# Designing a minibinder for an Amycolatopsis anti-sigma factor antagonist

The target is an anti-sigma factor antagonist from Amycolatopsis, or possibly one domain of it: MDDATRAGSPLLRISHRCVGTTHVIEVAGEVDAATAPELGRAAGPEFVDPAVAGLVVDLTGVGFIDSAGLTMLARLHSRTRERGAAFTVVAATHAVKRALRITGLDELFTVASELDGDLRPE

The starting design is an 80-residue minibinder: SNLSEEEIRKILEVLGILEKLARIDDEEKVEAILTYYFRKYPKIFSKKKEDILEYLADRNERLAEAFEKVFEENRDELLQ

Co-folded model of the target and the binder:
């Protein structure tokens, strides 16, 4: 599906890369009820590819997340677990760290404060 | 904190309700709904009070004040 032919949320930017069998989704902006479905759609192709062994959702560029965004992350975690793949969230901003802490999602997810060096773009 | 997956789902439900309450101008109605959820999930609110207040303060200061007011009005019941 081509996001260029559909008006996307101006408050969310998503890009993805593959490093081996790990897919990295980089997210910038705000993840809320208006934008969380876009994150869900962006991650969808990763779960139809049988070669995917891990999903990293990099929220370094995210300045705001609400319960809809957090629920989407929990859904992605559940789908990843169903396939036996690893699920990691990169949380750097105060807003994201606090949201993960209050919900306990930081105890459910593997959470890193920065993207692993092996996964960074060259 | 040692939260179960069910507790996490309840916390997510609570945050969603609080976000909807932020859109309601009727203070009496907001306080009634807060009181209802405090009684429904007392351990969630007593365990997570400060975290929820911090969450609300960044998003809606008026709701944070209402939350704190209603919490204090129900403190003894919540901390049983």

The site on the target combines hydrophobic side chains (Phe64, Leu70, Ile102, Leu105, Leu108) with polar and charged ones (Asp66, Ser67, Arg81, Arg98, Arg101, Thr103). The binder meets it mainly through helix 1, which carries Glu5, Ile8, Ile11, Leu12 and Glu19, and helix 3, which carries Lys48, Asp51, Glu54, Tyr55, Asp58 and Arg59.

All structures and outcomes here are computed predictions, and none comes from an experiment. Each candidate is made by editing the incumbent, the best binder so far, and is then compared with it.

## 1. What do S1Y and L12Y do?

The modelled interface deteriorates sharply. Binder Leu12 rests against target Leu70 and Thr103; tyrosine keeps both, reaches Thr71 and hydrogen-bonds to the Leu70 backbone. However, binder position 1 loses its backbone hydrogen bond to target Glu107, and binder Glu5 lets go of target Arg81 and Leu108. The larger ring may displace the start of helix 1, though either edit could be responsible.

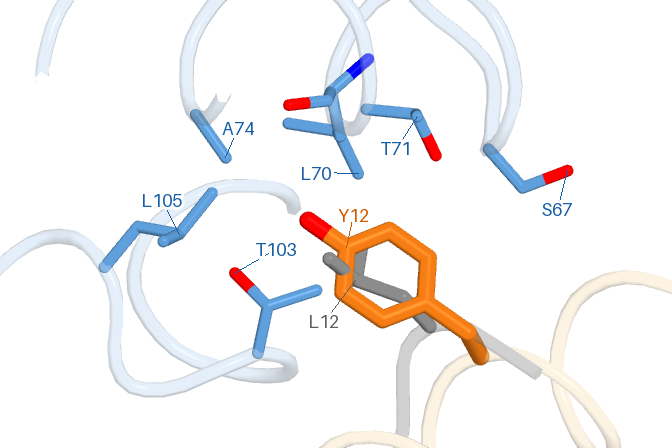
L12Y near target Leu70, Thr71 and Thr103, with the old side chain gray, the new one orange and target residues blue. Each close-up shows one of several predicted models, with close polar atoms joined by dashes; the text counts only contacts that most of the models share.

## 2. How does a candidate with D51A and E54W fare?

It suffers a large deterioration of the modelled interface. Binder Asp51 forms a salt bridge with target Arg101, and binder Glu54 with both Arg98 and Arg101. Tryptophan lies against these arginines and alanine still meets target Ile102, but the charge pairing is gone, which probably explains the loss.

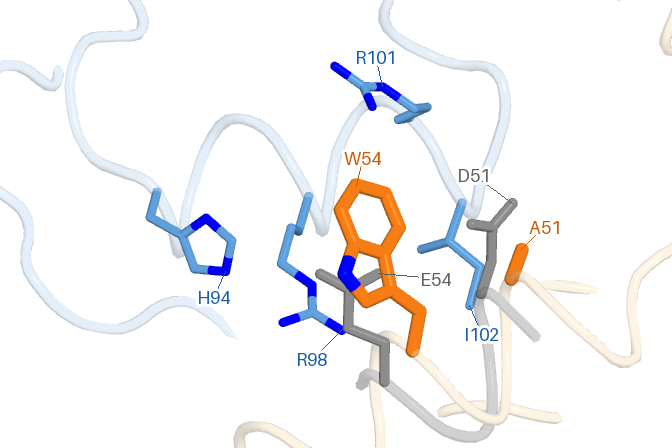
E54W and D51A beside target Arg98, Arg101 and Ile102.

## 3. What follows from S1N and R59W?

The modelled interface deteriorates. Binder Arg59 leans on target Phe64 and hydrogen-bonds to the backbone of target Ile65, whereas tryptophan finds no lasting partner. Binder Asn1 also gives up the hydrogen bond to target Glu107, so the cost may be shared.

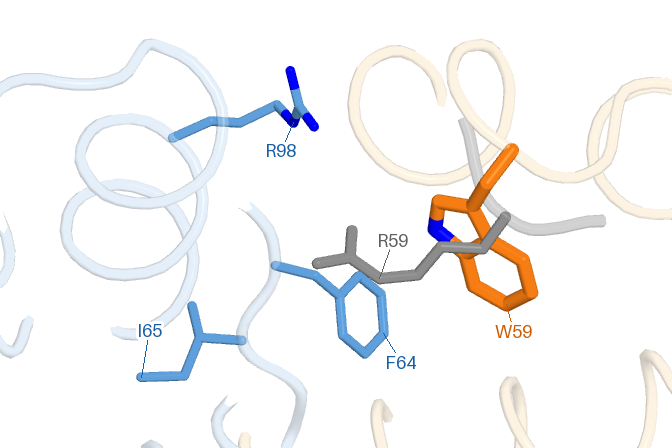
R59W with target Phe64, Ile65 and Arg98.

## 4. What happens with E54Q and R59L?

The modelled interface holds about level, and the incumbent stays. Binder Gln54 loses the salt bridges but remains against target Arg98, while binder Leu59 keeps target Phe64 without the bond to Ile65. Those polar links seem dispensable here, perhaps offset by new contacts from binder Ile11 to target Ile102 and binder Leu12 to target Ser67.

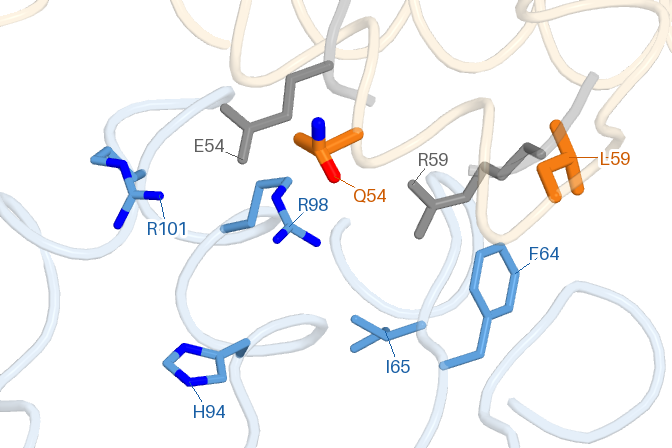
E54Q and R59L near target Phe64, Ile65, Arg98 and Arg101.

## 5. Where do S1G and E54N lead?

They lead to a deterioration of the modelled interface. Binder Asn54 only grazes target Arg98, and binder Gly1 loses the hydrogen bond to target Glu107. Candidate 4 tolerates losing both that bond and the charge at 54, so asparagine's shorter reach is a plausible cause.

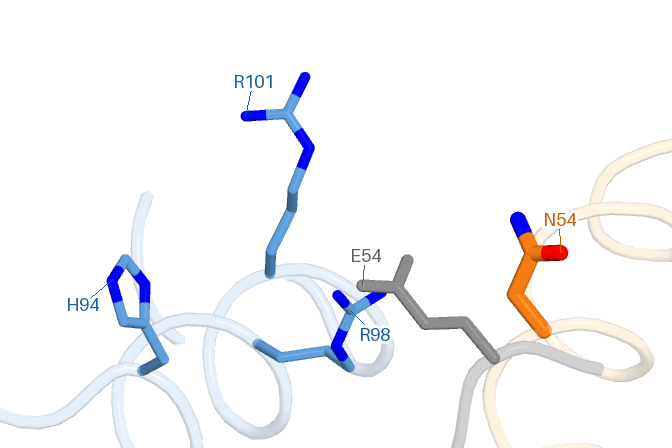
E54N alongside target His94, Arg98 and Arg101.

## 6. What is the effect of N2Y and E19H?

The modelled interface deteriorates severely, and the binder can no longer be placed reliably. In the incumbent, Asn2 hardly meets the target, but Glu19 hydrogen-bonds to the side chain and backbone of target Ser67. Histidine may be unable to copy that carboxylate's grip, though no trustworthy new contacts exist to confirm it.

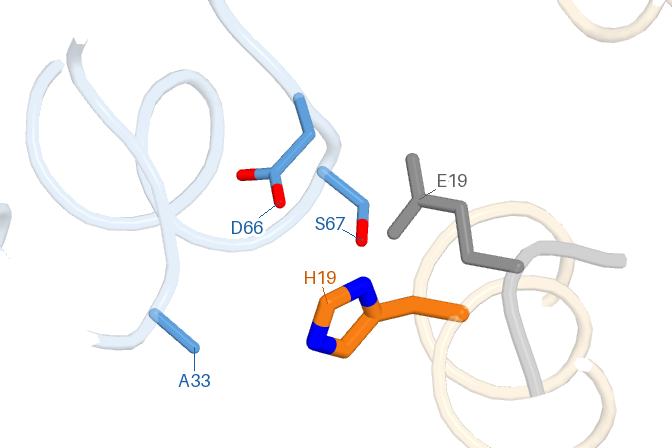
E19H with target Ala33, Asp66 and Ser67.

## 7. How do L12A and E54D compare with the incumbent?

With this pair the modelled interface deteriorates greatly. Binder Ala12 falls short of target Leu70 and Thr103, probably leaving a gap, and binder Glu5 and Ile8 lose contacts too. Binder Asp54 still touches target Arg98 but, despite its charge, forms no salt bridge.

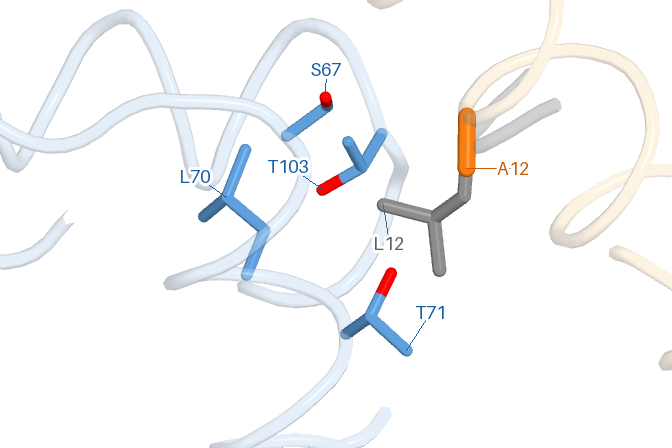
L12A among target Ser67, Leu70, Thr71 and Thr103.

## 8. What comes of E5K and E19Y?

A steep deterioration of the modelled interface follows, leaving the binder's position uncertain. Binder Glu5 pairs with target Arg81, which would be expected to repel a lysine. Binder Tyr19 replaces the carboxylate that holds target Ser67 with a bulky ring. Either change could do the damage.

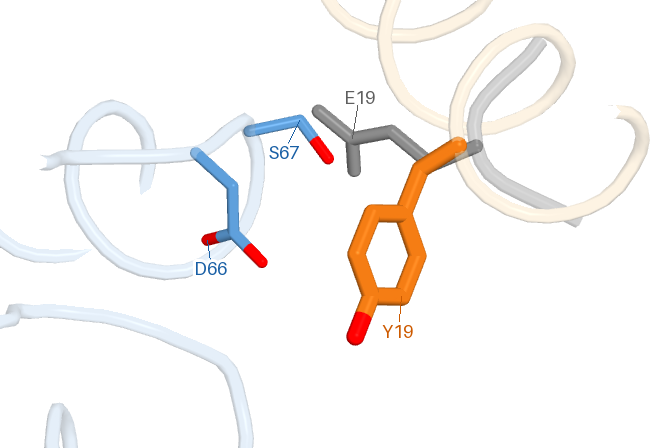
E19Y beside target Asp66 and Ser67.

## 9. What do L15I and D51F change?

The modelled interface deteriorates heavily. Binder Leu15 lightly brushes the site, and isoleucine settles against target Ser67. Binder Phe51 keeps target Ile102 but cannot pair with Arg101, and binder Lys48 loses its hydrogen bond to the Ile102 backbone. The helix 3 losses look the likelier cause, although neither edit is tested alone.

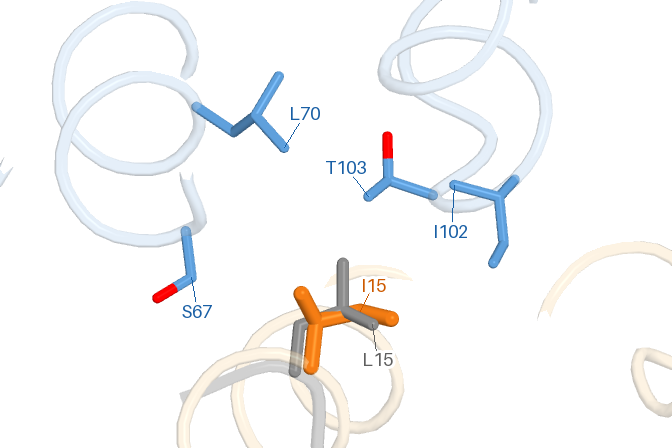
L15I near target Ser67, Leu70, Ile102 and Thr103.

## 10. How does the design respond to D51E and R59K?

Both charges are conserved, yet the modelled interface deteriorates. Binder Glu51 stays against target Ile102 but misses the salt bridge to Arg101. Binder Lys59 scarcely reaches target Phe64 and drops the bond to Ile65. Side-chain geometry appears to matter beyond charge alone.

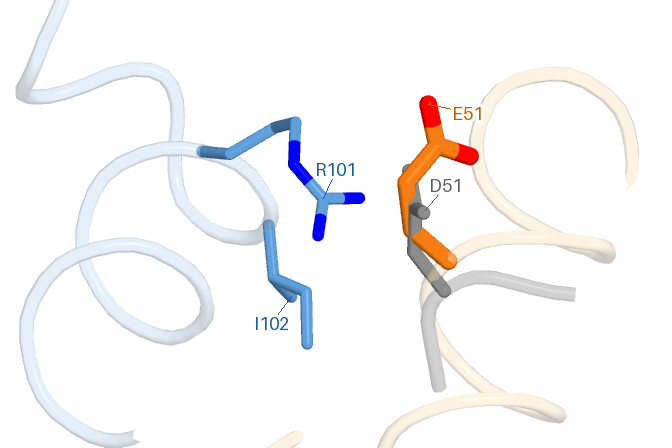
D51E next to target Arg101 and Ile102.

## 11. What results from L12S and L15S?

The deterioration of the modelled interface is drastic, and no dependable arrangement of the complex emerges. Both binder leucines face target Leu70 and Thr103, Leu12 closely and Leu15 loosely. Small, polar serines probably strip helix 1 of the hydrophobic face that covers this patch.

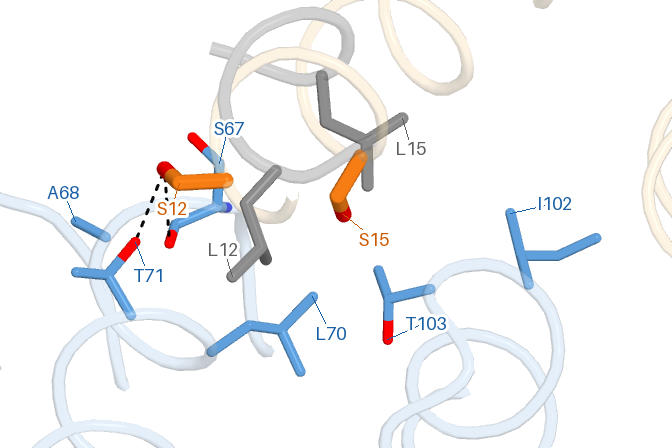
L12S and L15S with target Ser67, Leu70, Ile102 and Thr103.

## 12. What happens with I11A and N60S?

The modelled interface improves, and both edits pass into a new incumbent. Binder Ala11 keeps the contact with target Thr103, while position 60 has no stable partner on the target before or after. Binder Leu12 and Leu15 now meet target Ser67, and Leu15 also rests on Thr103, although binder Ser1 and Glu5 lose contacts. A smaller residue at 11 may let the middle of helix 1 sit closer, but an indirect effect of N60S cannot be excluded.

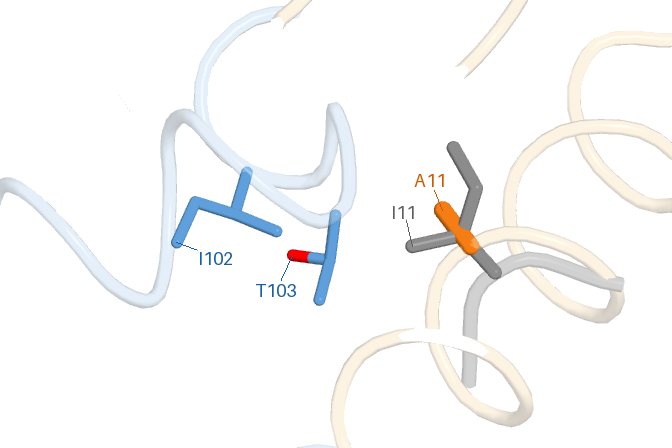
I11A beside target Ile102 and Thr103.

## 13. How does a candidate with L12R and Y55S fare?

Its modelled interface deteriorates sharply. Binder Arg12 retains target Thr103 but loses Ser67 and Leu70, and binder Leu15 slips off Thr103. Binder Ser55 only skims target Ile102, which the tyrosine ring covers. Both edits plausibly cost hydrophobic burial.

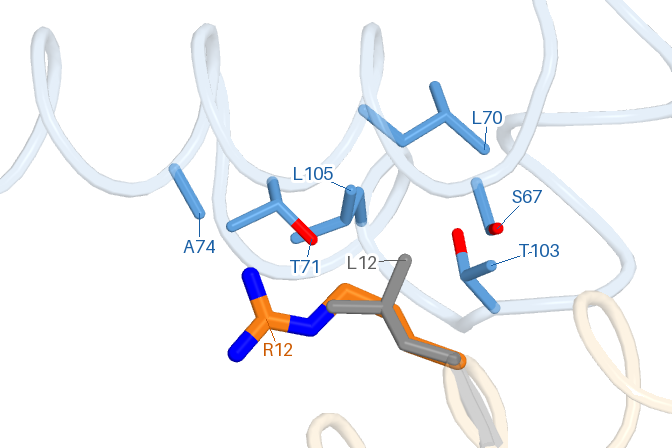
L12R among target Ser67, Leu70, Thr103 and Leu105.

## 14. What do I8D and K48Y do?

They bring a severe deterioration of the modelled interface, with no credible placement of the binder. In the incumbent, Ile8 nestles against target Leu105 and Leu108, likely a poor setting for a charged aspartate. Binder Lys48 lies along target Arg101 and Ile102 and hydrogen-bonds to the Arg101 backbone, an arrangement tyrosine may not reproduce.

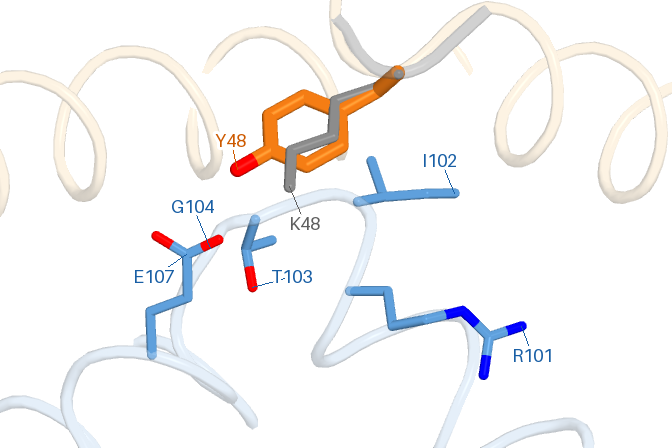
K48Y overlaid on the incumbent's pose, with target Arg101, Ile102 and Glu107.

## 15. What is the effect of L3V and E19D?

This pair improves the modelled interface, and the candidate becomes the incumbent. Binder Val3 meets target Gly104 and Glu107, where leucine has no regular contact. Binder Asp19 preserves the hydrogen bonds to target Ser67 and no longer presses against target Asp66, though the like charges remain close. Binder Arg59 also recovers target Phe64 and Ile65. The gain could come from either edit or both.

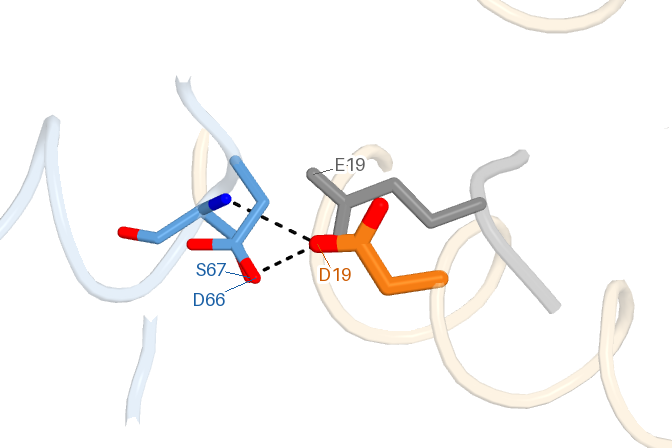
E19D near target Asp66 and Ser67.

## 16. Where do L15Q and E54H lead?

The modelled interface deteriorates by a wide margin. Binder Leu15 now sits against target Ile102 and Thr103, and polar glutamine leaves them for Ser67. Binder His54 stays beside target Arg98 without the salt bridge. Since candidate 4 tolerates a neutral residue at 54, the lost hydrophobic contact at 15 is the stronger suspect.

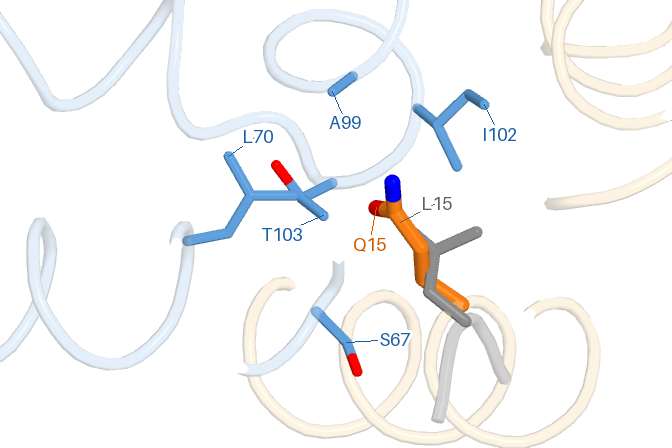
L15Q with target Ser67, Ile102 and Thr103.

## 17. What follows from Y36F and R62F?

The modelled interface is essentially unchanged, so neither edit is kept. Binder positions 36, in helix 2, and 62, in helix 4, make no sustained contact with the target in either form, which fits the lack of effect.

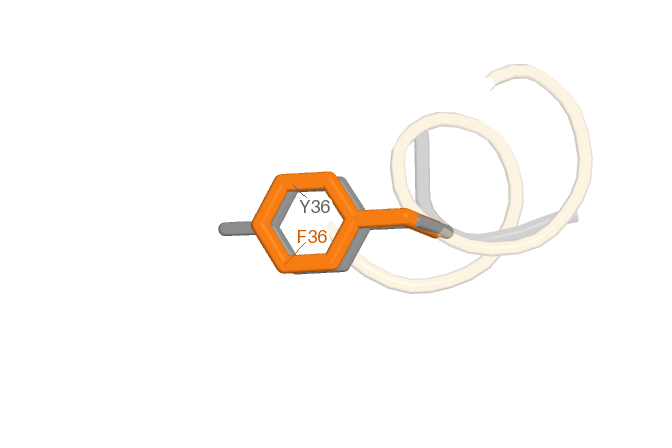
Y36F, with no target residue near enough to draw.

## 18. What comes of N2S and L15V?

Little changes in the modelled interface, and the incumbent stands. Binder position 2 still only brushes target Glu107. Binder Val15 keeps target Ile102 and trades Thr103 for Ser67. Isoleucine and glutamine lack that Ile102 contact in their candidates, so retaining it may be why valine is tolerated.

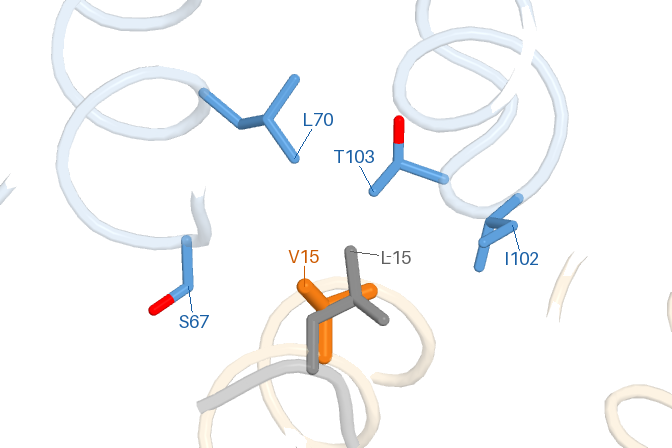
L15V near target Ser67, Leu70, Ile102 and Thr103.

## The resulting design and what the target wants

The best design overall is candidate 15, which carries L3V, I11A, E19D and N60S. Its modelled interface is confidently predicted and greatly improved over the start.

Its sequence is: SNVSEEEIRKALEVLGILDKLARIDDEEKVEAILTYYFRKYPKIFSKKKEDILEYLADRSERLAEAFEKVFEENRDELLQ

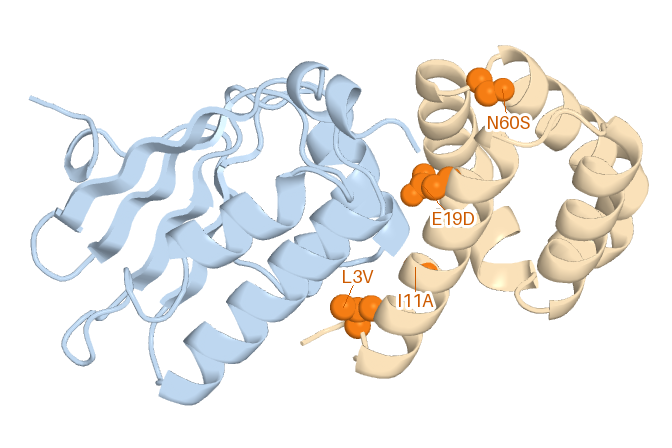
The whole final complex, with the target pale blue, the binder pale orange and side chains that differ from the start as orange spheres.

Because the edits come in pairs, preferences at single positions are inferences. On binder helix 1, the predictions favor an aliphatic face: Ile8 against target Leu105 and Leu108, Leu12 against target Leu70 and Thr103, and leucine or valine at 15 against target Ile102. They also favor a small residue at binder position 11, valine at 3 in the preceding loop, and a carboxylate at 19, aspartate in the best design, to hydrogen-bond with target Ser67.

On helix 3, the favored design surrounds target Ile102 with binder Lys48, Asp51, Ile52 and Tyr55. Binder Asp51 pairs with target Arg101, and binder Glu54 and Asp58 with target Arg98, while binder Arg59 reaches target Phe64 and Ile65. Glutamine at 54 and leucine at 59 are tolerated together, which suggests that reach counts for more than charge at those positions.

The predictions disfavor candidates that put polar or charged residues at binder positions 8, 12 or 15, shrink or enlarge Leu12, place a ring at 19, shorten the side chain at 54, or replace Asp51, even with glutamate.